# Shaping a nanobody against an Algoriphagus methyltransferase domain

A phenylalanine on a β-strand, flanked by helices and loops, marks this site on a methyltransferase domain-containing protein from Algoriphagus. Every structure and binding outcome here is a computer prediction, and none has been measured.

Target sequence: MKDPRYHWEEVYQTKDSTKVGWFQSKPEKSLSCIHKIDLPKDVRIIDVGGGDSLLVDHLLDEGYKGLHVLDISNGALKNAQNRLASKSSQVFWHAQDILQGLDPSLKFDLWHDRAAFHFFTEEKDQIRYREIVSASLNKGGFFIIGTFSPKGPNTCSGLPICQYSIAALSHFFSKSFRLFEGFNYDHITPSGSIQNYSMAILRRR

Starting nanobody: QVQLVESGGGLVQPGRSLRLSCAASGYSVSLQTMAWYRQAPGKQRELVASIYFDDKTNYADSVKGRFTISRDNGKNTVYLQMNSLKPEDTAVYYCNVQAINYWGQGTQVTVSS

Predicted starting complex, target first:
């Protein structure tokens, strides 16, 4: 079975980051969710599967301090680091598969995942991810998760994904999280396609 | 566990060299901005050298040409090569991960006749 790192390294090495289907010049829905929960600027935030997303750029500009970005692709993280230049030293970078878990000494107040979790199509991997996010978030911390909805695509980057309704996300994570808010929205890809997302804000019990 | 362990300090005569090591655990040094700082008694902690994710480096004016920061990704370790040591280099030297403001315990360097 092929290592998913190999797929993503190829994507980030060969494709223009501004033309991939998940590209956002300003991640407005993610920022809106973060603003709504109104966290102090010194909280610890991780963007899981962040790739070379501009979310970290916007959060730095807004004065957030405890920023972490995790992606399985070194190439994606290098793109983001090159773009941030000297500001990249304000971000803690993780080049790893999230299923390997995080150091127990690293606890977060906000866990953000847009279009990363839904690539885990095997139940054992979904359960492992749930264990990791539950263990890595402080009590009362927030988990923002965005996946393709049941009305959205069933593949991304040529790979299968699992679609989730807001109710399905809430249920799957319900042991350790309760639903704070959820909504659906349409993301318009650079090519003009429409991708419907489920976005949920969950709170760690 | 995220940790930084400095080593390699000691007492040396002026003009000699030391190599400091900073072994990291819990994360990869290759992706982070790593730095060495020093603090002499009664003084503020000051930046000595930085190494960025792309291996570019920055040095304090007082050490340029004498000190070299580097890293070995295979050993997950950052180094500070200190040549032509002077008495004013006497300090506790600390390794630092800037993004999480994490510091080791430090290693003492004393340059004295």
């Amino acid at each position: 079975m092929k290592d998913p790192r190999y797929h993503w390294e190829e994507v980030y090495q060969t494709k223009d980051s501004t033309k991939v289907g998940w590209f956002q010049s300003k991640p407005e829905k993610s920022l809106s969710c973060i603003h709504k929960i109104d966290l102090p600027k010194d909280v610890r935030i991780i963007d899981v599967g962040g790739g070379d997303s501009l979310l970290v750029d916007h959060l730095l500009d807004e004065g957030y301090k405890g920023l972490h970005v995790l992606d399985i692709s070194n190439g994606a993280l290098k793109n983001a680091q090159n773009r941030l230049a000297s500001k990249s030293s304000q971000v803690f970078w993780h080049a790893q598969d999230i299923l390997q878990g995080l150091d127990p000494s690293l606890k977060f107040d906000l866990w953000h995942d847009r279009a990363a979790f839904h690539f885990f199509t095997e139940e054992k991997d979904q359960i492992r991810y749930r264990e990791i996010v539950s263990a890595s978030l402080n009590k009362g911390g927030f988990f923002i998760i965005g996946t393709f909805s049941p009305k959205g695509p069933n593949t991304c980057s040529g790979l299968p994904i699992c679609q989730y309704s807001i109710a399905a996300l809430s249920h799957f994570f319900s042991k350790s999280f309760r639903l704070f808010e959820g909504f659906n929205y349409d993301h318009i890809t650079p090519s003009g396609s429409i991708q419907n997302y489920s976005m949920a804000i969950l709170r760690r019990r | 566990q995220v940790q930084l362990v400095e080593s390699g300090g000691g007492l040396v005569q002026p003009g000699r060299s030391l190599r400091l090591s900073c072994a990291a655990s819990g994360y990869s040094v290759s992706l982070q901005t790593m730095a060495w700082y020093r603090q002499a008694p009664g003084k503020q902690r000051e930046l000595v050298a930085s190494i960025y994710f792309d291996d570019k480096t920055n040095y304090a004016d007082s050490v340029k040409g004498r000190f070299t920061i580097s890293r070995d990704n295979g050993k997950n370790t950052v180094y500070l090569q200190m040549n032509s040591l002077k008495p004013e280099d006497t300090a506790v030297y600390y390794c630092n991960v800037q993004a999480i403001n994490y510091w080791g315990q430090g290693t003492q360097v004393t340059v004295s006749s």

Numbering runs sequentially along each chain, not by an antibody scheme. Initially, the binder's Tyr27, Gln32, Val97 and Ile100 gather around the target's Phe92. Each step mutates the incumbent, the best design so far.

## 1. F53V

What does F53V do in CDR2? Predicted affinity falls. The binder's Phe53 lies against the target's Gln81, Asn82 and Ser88, and its backbone hydrogen-bonds to Lys78. Valine keeps only the Gln81 contact, probably being too short to span the patch. Backbone bonds to the target's Ser89 and Ser105 also disappear.

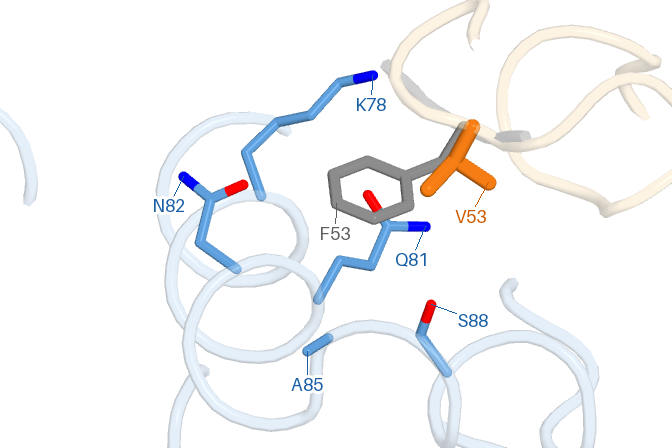
F53V beside target Lys78, Gln81, Asn82 and Ser88, with the old side chain gray, the new one orange and target residues blue. Only one of the repeated predictions is pictured each time, with dashes for its possible hydrogen bonds; only those that persist from model to model count as bonds in the text.

## 2. Q32E

How does Q32E fare in CDR1? It brings a large predicted loss. The binder's Gln32 rests on the target's Phe92 and hydrogen-bonds to the Trp93 backbone; the variant has no reliable pose. Glutamate has the same shape but adds charge and lacks the amide donor, which may be what that backbone needs.

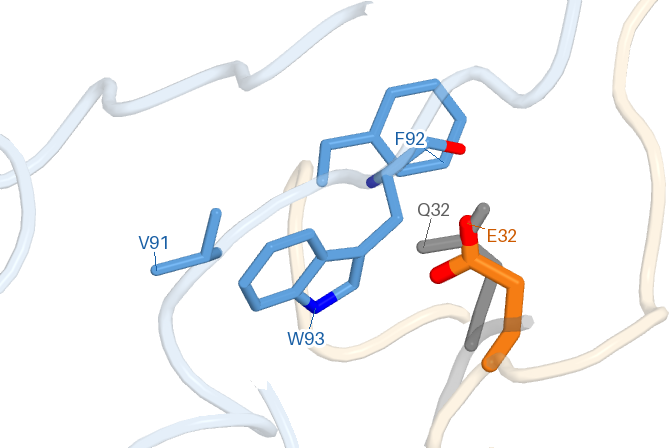
Q32E laid onto the earlier pose, near target Val91, Phe92 and Trp93.

## 3. G26K, F53I, I100Y

What happens with G26K, F53I and I100Y, one in each CDR? The combination underperforms in silico. Lys26 only grazes the target, as glycine did. Tyr100 adds the target's Arg44 and Leu106 to its Phe92 contact, while Ile53 loses Asn82 and the Lys78 bond. The binder's N-terminal contacts also shift, and no single mutation can be blamed.

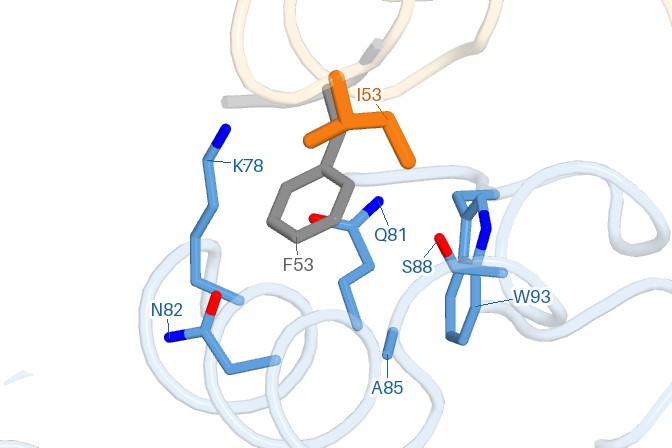
F53I near target Lys78, Gln81, Asn82 and Ser88.

## 4. L31D

Where does L31D in CDR1 lead? Predicted affinity falls sharply. The binder's Leu31 covers the target's Trp93, His94 and Ala95, with a backbone hydrogen bond to Gln81. With aspartate, no dependable complex emerges, plausibly because a short, charged group replaces a nonpolar one where water is excluded.

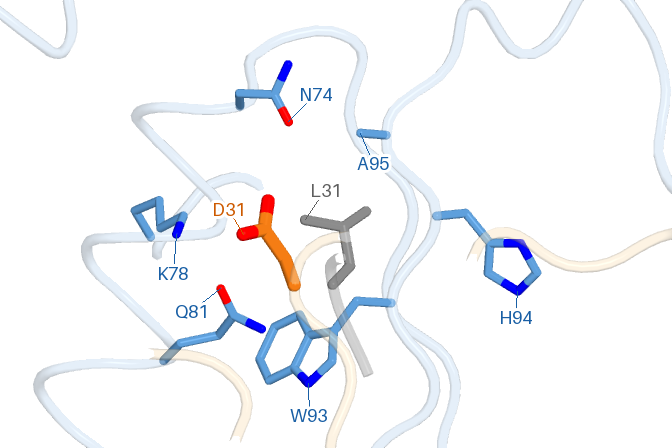
L31D laid onto the earlier pose, near target Gln81, Trp93, His94 and Ala95.

## 5. Q98D

What comes of Q98D in CDR3? It is strongly disfavored by the calculation. The binder's Gln98 merely brushes the target's Ser89, yet the variant cannot be placed with confidence. So light a contact does not explain the result; loop shape or charge may matter.

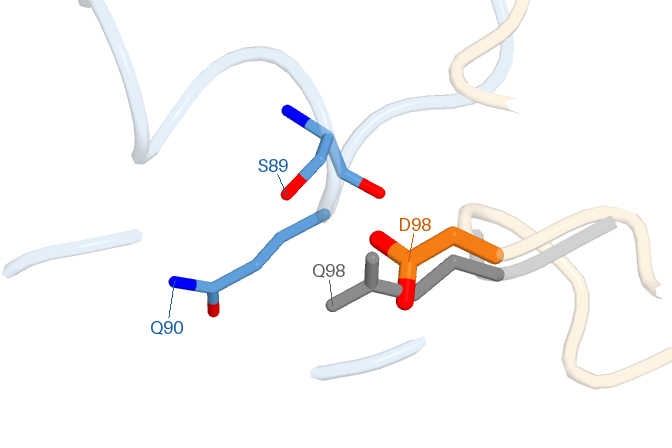
Q98D laid onto the earlier pose, near target Ser89 and Gln90.

## 6. Q98I, I100L, N101D

How does CDR3 respond to Q98I, I100L and N101D? The result is a large predicted loss, with no trustworthy pose. Of the binder residues replaced, only Ile100 sits firmly on the target, at Phe92. Altered packing, loop shape or charge could each contribute.

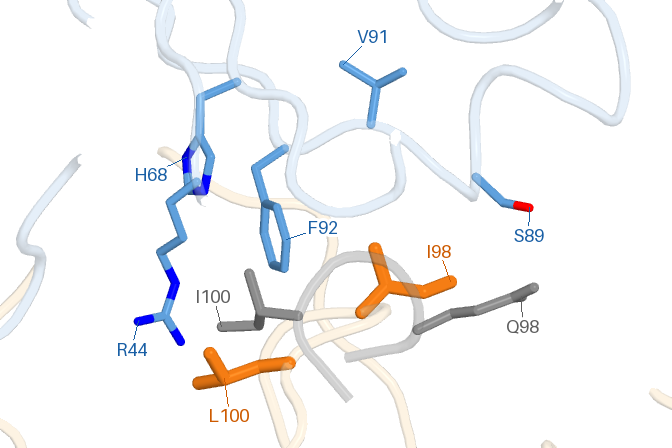
I100L and Q98I near target Ser89, Val91 and Phe92.

## 7. F53L

What does F53L do in CDR2? It underperforms badly in silico. The binder's Phe53 spans the target's Gln81, Asn82 and Ser88, whereas leucine yields no settled pose. Hydrophobicity alone seems insufficient, and a flat ring may suit these polar side chains better. Why leucine fares worse than valine is unclear.

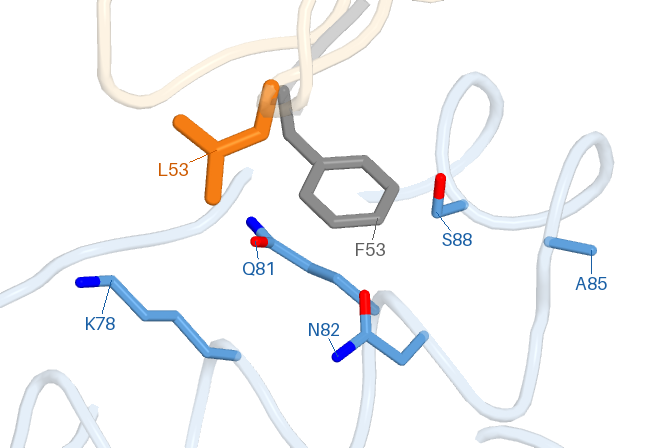
F53L near target Gln81, Asn82 and Ser88.

## 8. L31I

How does the isomer swap L31I fare? Predicted affinity falls. Isoleucine keeps leucine's contacts with the target's Gln81, Trp93, His94 and Ala95, but the binder's distant Val2 loses the target's Ser105 and Leu106. Local contacts offer no explanation, though branching near the backbone might shift the nanobody.

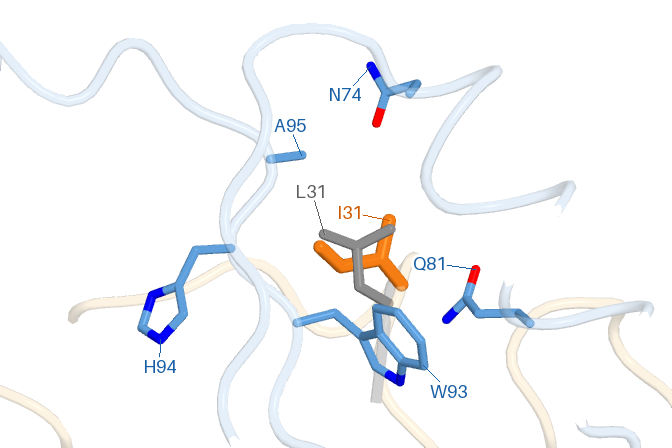
L31I near target Gln81, Trp93, His94 and Ala95.

## 9. T33V

What follows from T33V in CDR1? The calculation disfavors it heavily. The binder's Thr33 sits against the target's Ser89, and valine leaves the pose uncertain. Since the swap trades a hydroxyl for a methyl at nearly constant size, polarity probably matters here.

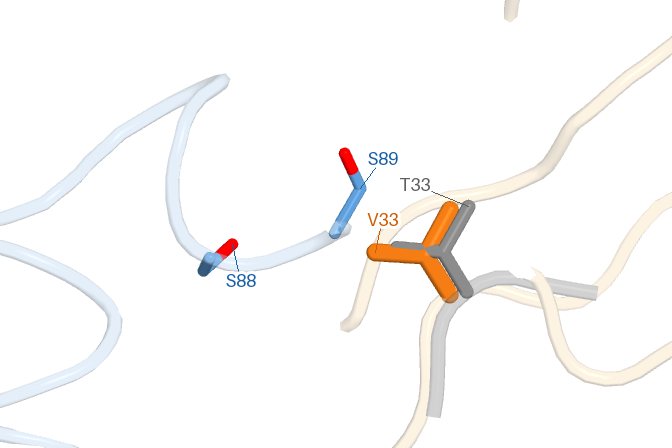
T33V near target Ser88 and Ser89.

## 10. I100H

What does I100H bring to CDR3? It gives a predicted loss. Like isoleucine, histidine touches the target's Phe92, and it also meets and hydrogen-bonds to the target's His68. The new bond may not repay the cost of partly burying a polar ring.

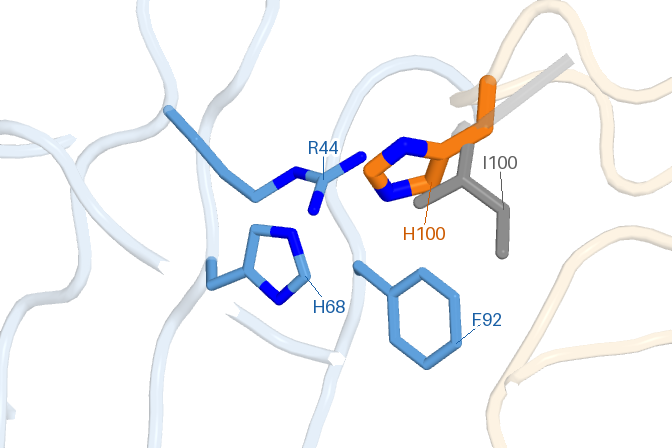
I100H near target His68 and Phe92.

## 11. T33L, F53Y, Q98S

How do T33L, F53Y and Q98S fare together? Predicted affinity falls steeply, and no convincing pose remains. The binder loses its hydroxyl beside the target's Ser89, gains one on the ring facing Gln81 and Asn82, and shortens residue 98. The first change echoes T33V, but the effects cannot be separated.

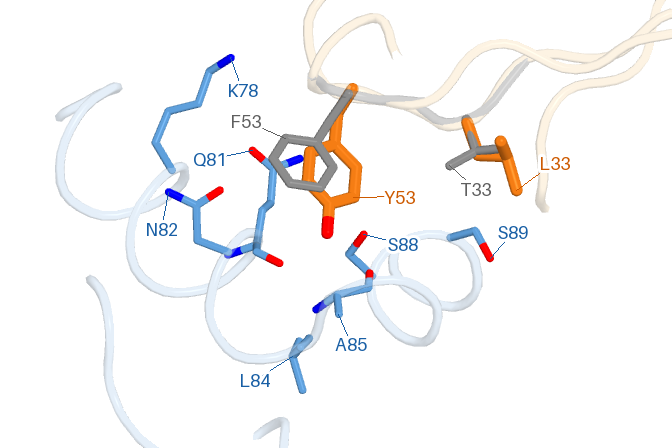
F53Y and T33L laid onto the earlier pose, near target Gln81, Asn82, Ser88 and Ser89.

## 12. G26K, L31T, F53R

What results from G26K, L31T and F53R? The set underperforms by a wide margin in silico, without a credible pose. Polar side chains replace the binder's Leu31, on the target's Trp93, and Phe53, on Gln81. Lost packing is a likely cause, though added positive charge could contribute.

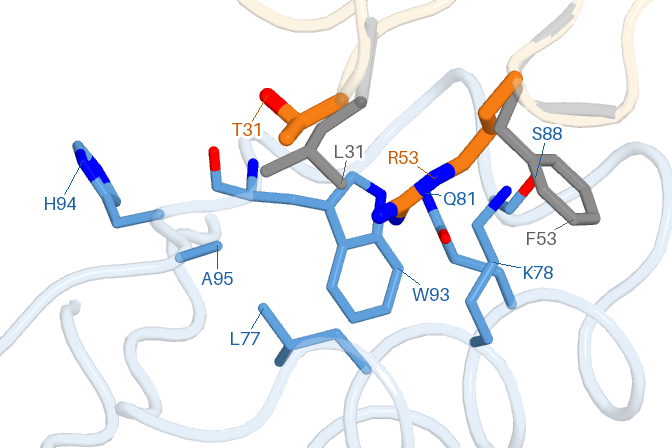
F53R and L31T laid onto the earlier pose, near target Lys78, Gln81 and Trp93.

## 13. Y27F

What does Y27F do in CDR1? Predicted affinity rises, and this design becomes the incumbent. Both rings lie against the target's Phe92, so the contacts do not explain the gain. Possibly the tyrosine hydroxyl gives up water on binding without finding a partner.

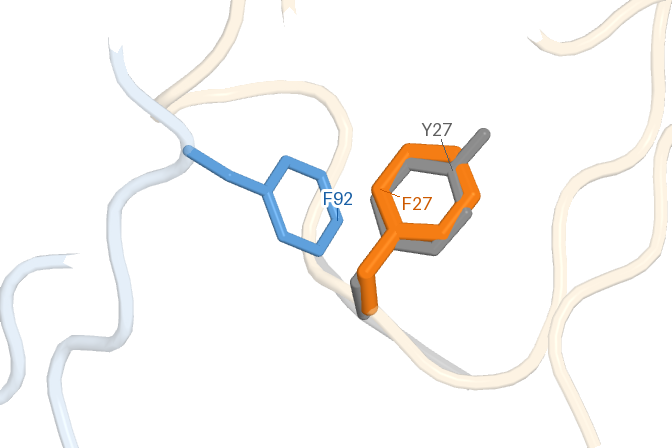
Y27F beside target Phe92.

## 14. Q32V

How does Q32V fare in CDR1? It causes a large predicted loss. The incumbent's Gln32 touches the target's Phe92 and Trp93 and bonds to the latter's backbone; valine gives no reliable pose. Together with Q32E, this suggests a need for both glutamine's reach and its neutral amide.

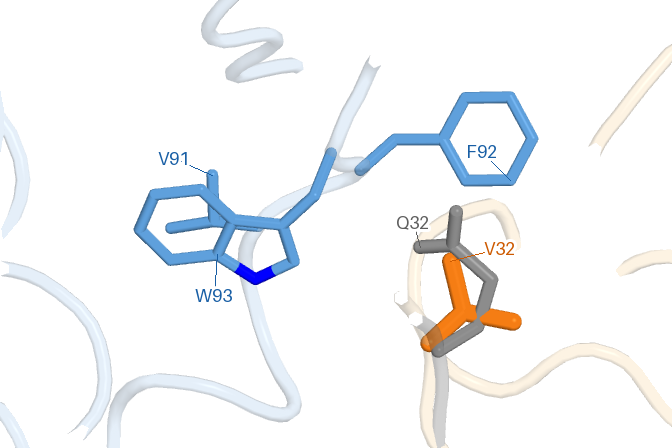
Q32V laid onto the earlier pose, near target Val91, Phe92 and Trp93.

## 15. L31F

What comes of L31F in CDR1? It is favored by the calculation and joins Y27F in the incumbent. The ring gives up leucine's contact with the target's Trp93, keeps Ala95 and the Gln81 backbone bond, and reaches helical Asn74, Leu77 and Lys78. This broader packing apparently outweighs lost backbone bonds from the binder's Gln1 and Ala99.

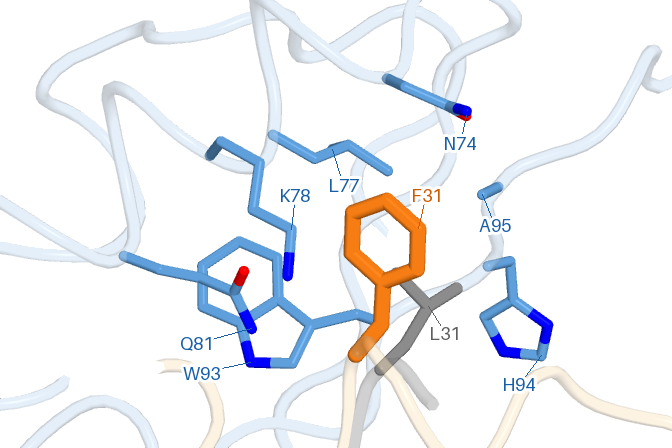
L31F near target Asn74, Leu77, Lys78 and Ala95.

## 16. S28R, S30G, Y52F

How do S28R, S30G and Y52F fare together? They deliver a predicted gain, and all are carried forward. Neither serine has a lasting target contact, whereas Arg28 hydrogen-bonds to the target's Asn74 and rests on Ala95. The backbones of Gly30 and Phe53 now bond to the target's Lys78, while binder residue 52 still only skims Ser89. Arginine's reach and glycine's flexibility may both help, but neither is tested alone.

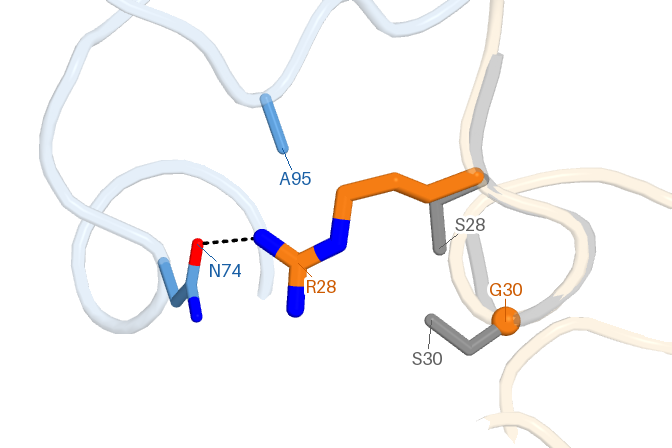
S28R and S30G near target Asn74 and Ala95.

## 17. F31G, Q98P, A99S

What happens with F31G, Q98P and A99S? Predicted affinity falls sharply, and the pose becomes uncertain. Glycine removes the binder's ring from the target's Leu77 and Lys78, proline constrains CDR3, and serine adds polarity beside the target's Val91 and Phe92. Any of these could be responsible.

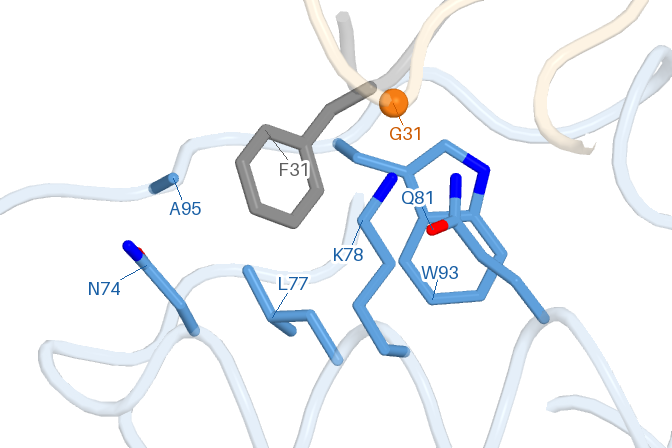
F31G laid onto the earlier pose, near target Asn74, Leu77, Lys78 and Ala95.

## What the target wants

The best design comes from step 16 and carries Y27F, S28R, S30G, L31F and Y52F. It far outperforms the start in silico, with a confidently modelled interface.

Final nanobody: QVQLVESGGGLVQPGRSLRLSCAASGFRVGFQTMAWYRQAPGKQRELVASIFFDDKTNYADSVKGRFTISRDNGKNTVYLQMNSLKPEDTAVYYCNVQAINYWGQGTQVTVSS

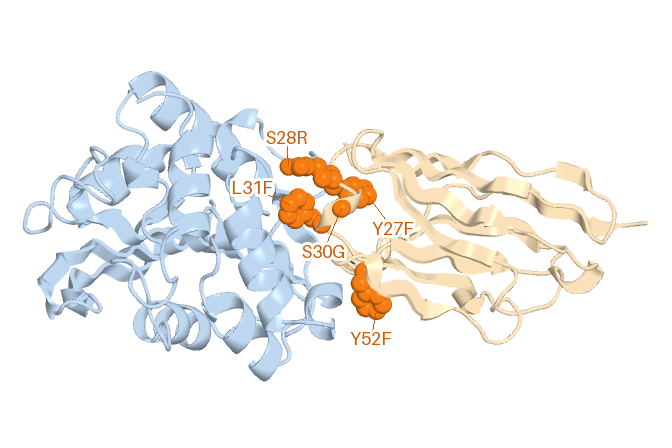
The final complex, with the target pale blue, the binder pale orange and side chains that differ from the start as orange spheres.

The predictions favor a largely nonpolar collar around the target's Phe92, formed by the binder's Phe27, Val97, Ala99 and Ile100. Alongside it, the binder's Gln32 supplies an amide to the target's Trp93 backbone, and Thr33 hydrogen-bonds to Ser89.

On the helical side, they favor phenylalanine at binder position 31, against the target's Leu77 and Lys78, and at 53, across Gln81, Asn82 and Ser88. Arg28 and Gly30 add hydrogen bonds there, though their support comes only as a group with Phe52.

The calculations argue against acidic residues at binder positions 31, 32 and 98, aliphatic replacements at 53, valine at 32 or 33, isoleucine at 31 and histidine at 100. Neither an extra hydrogen bond nor a similar-looking side chain guarantees a predicted gain.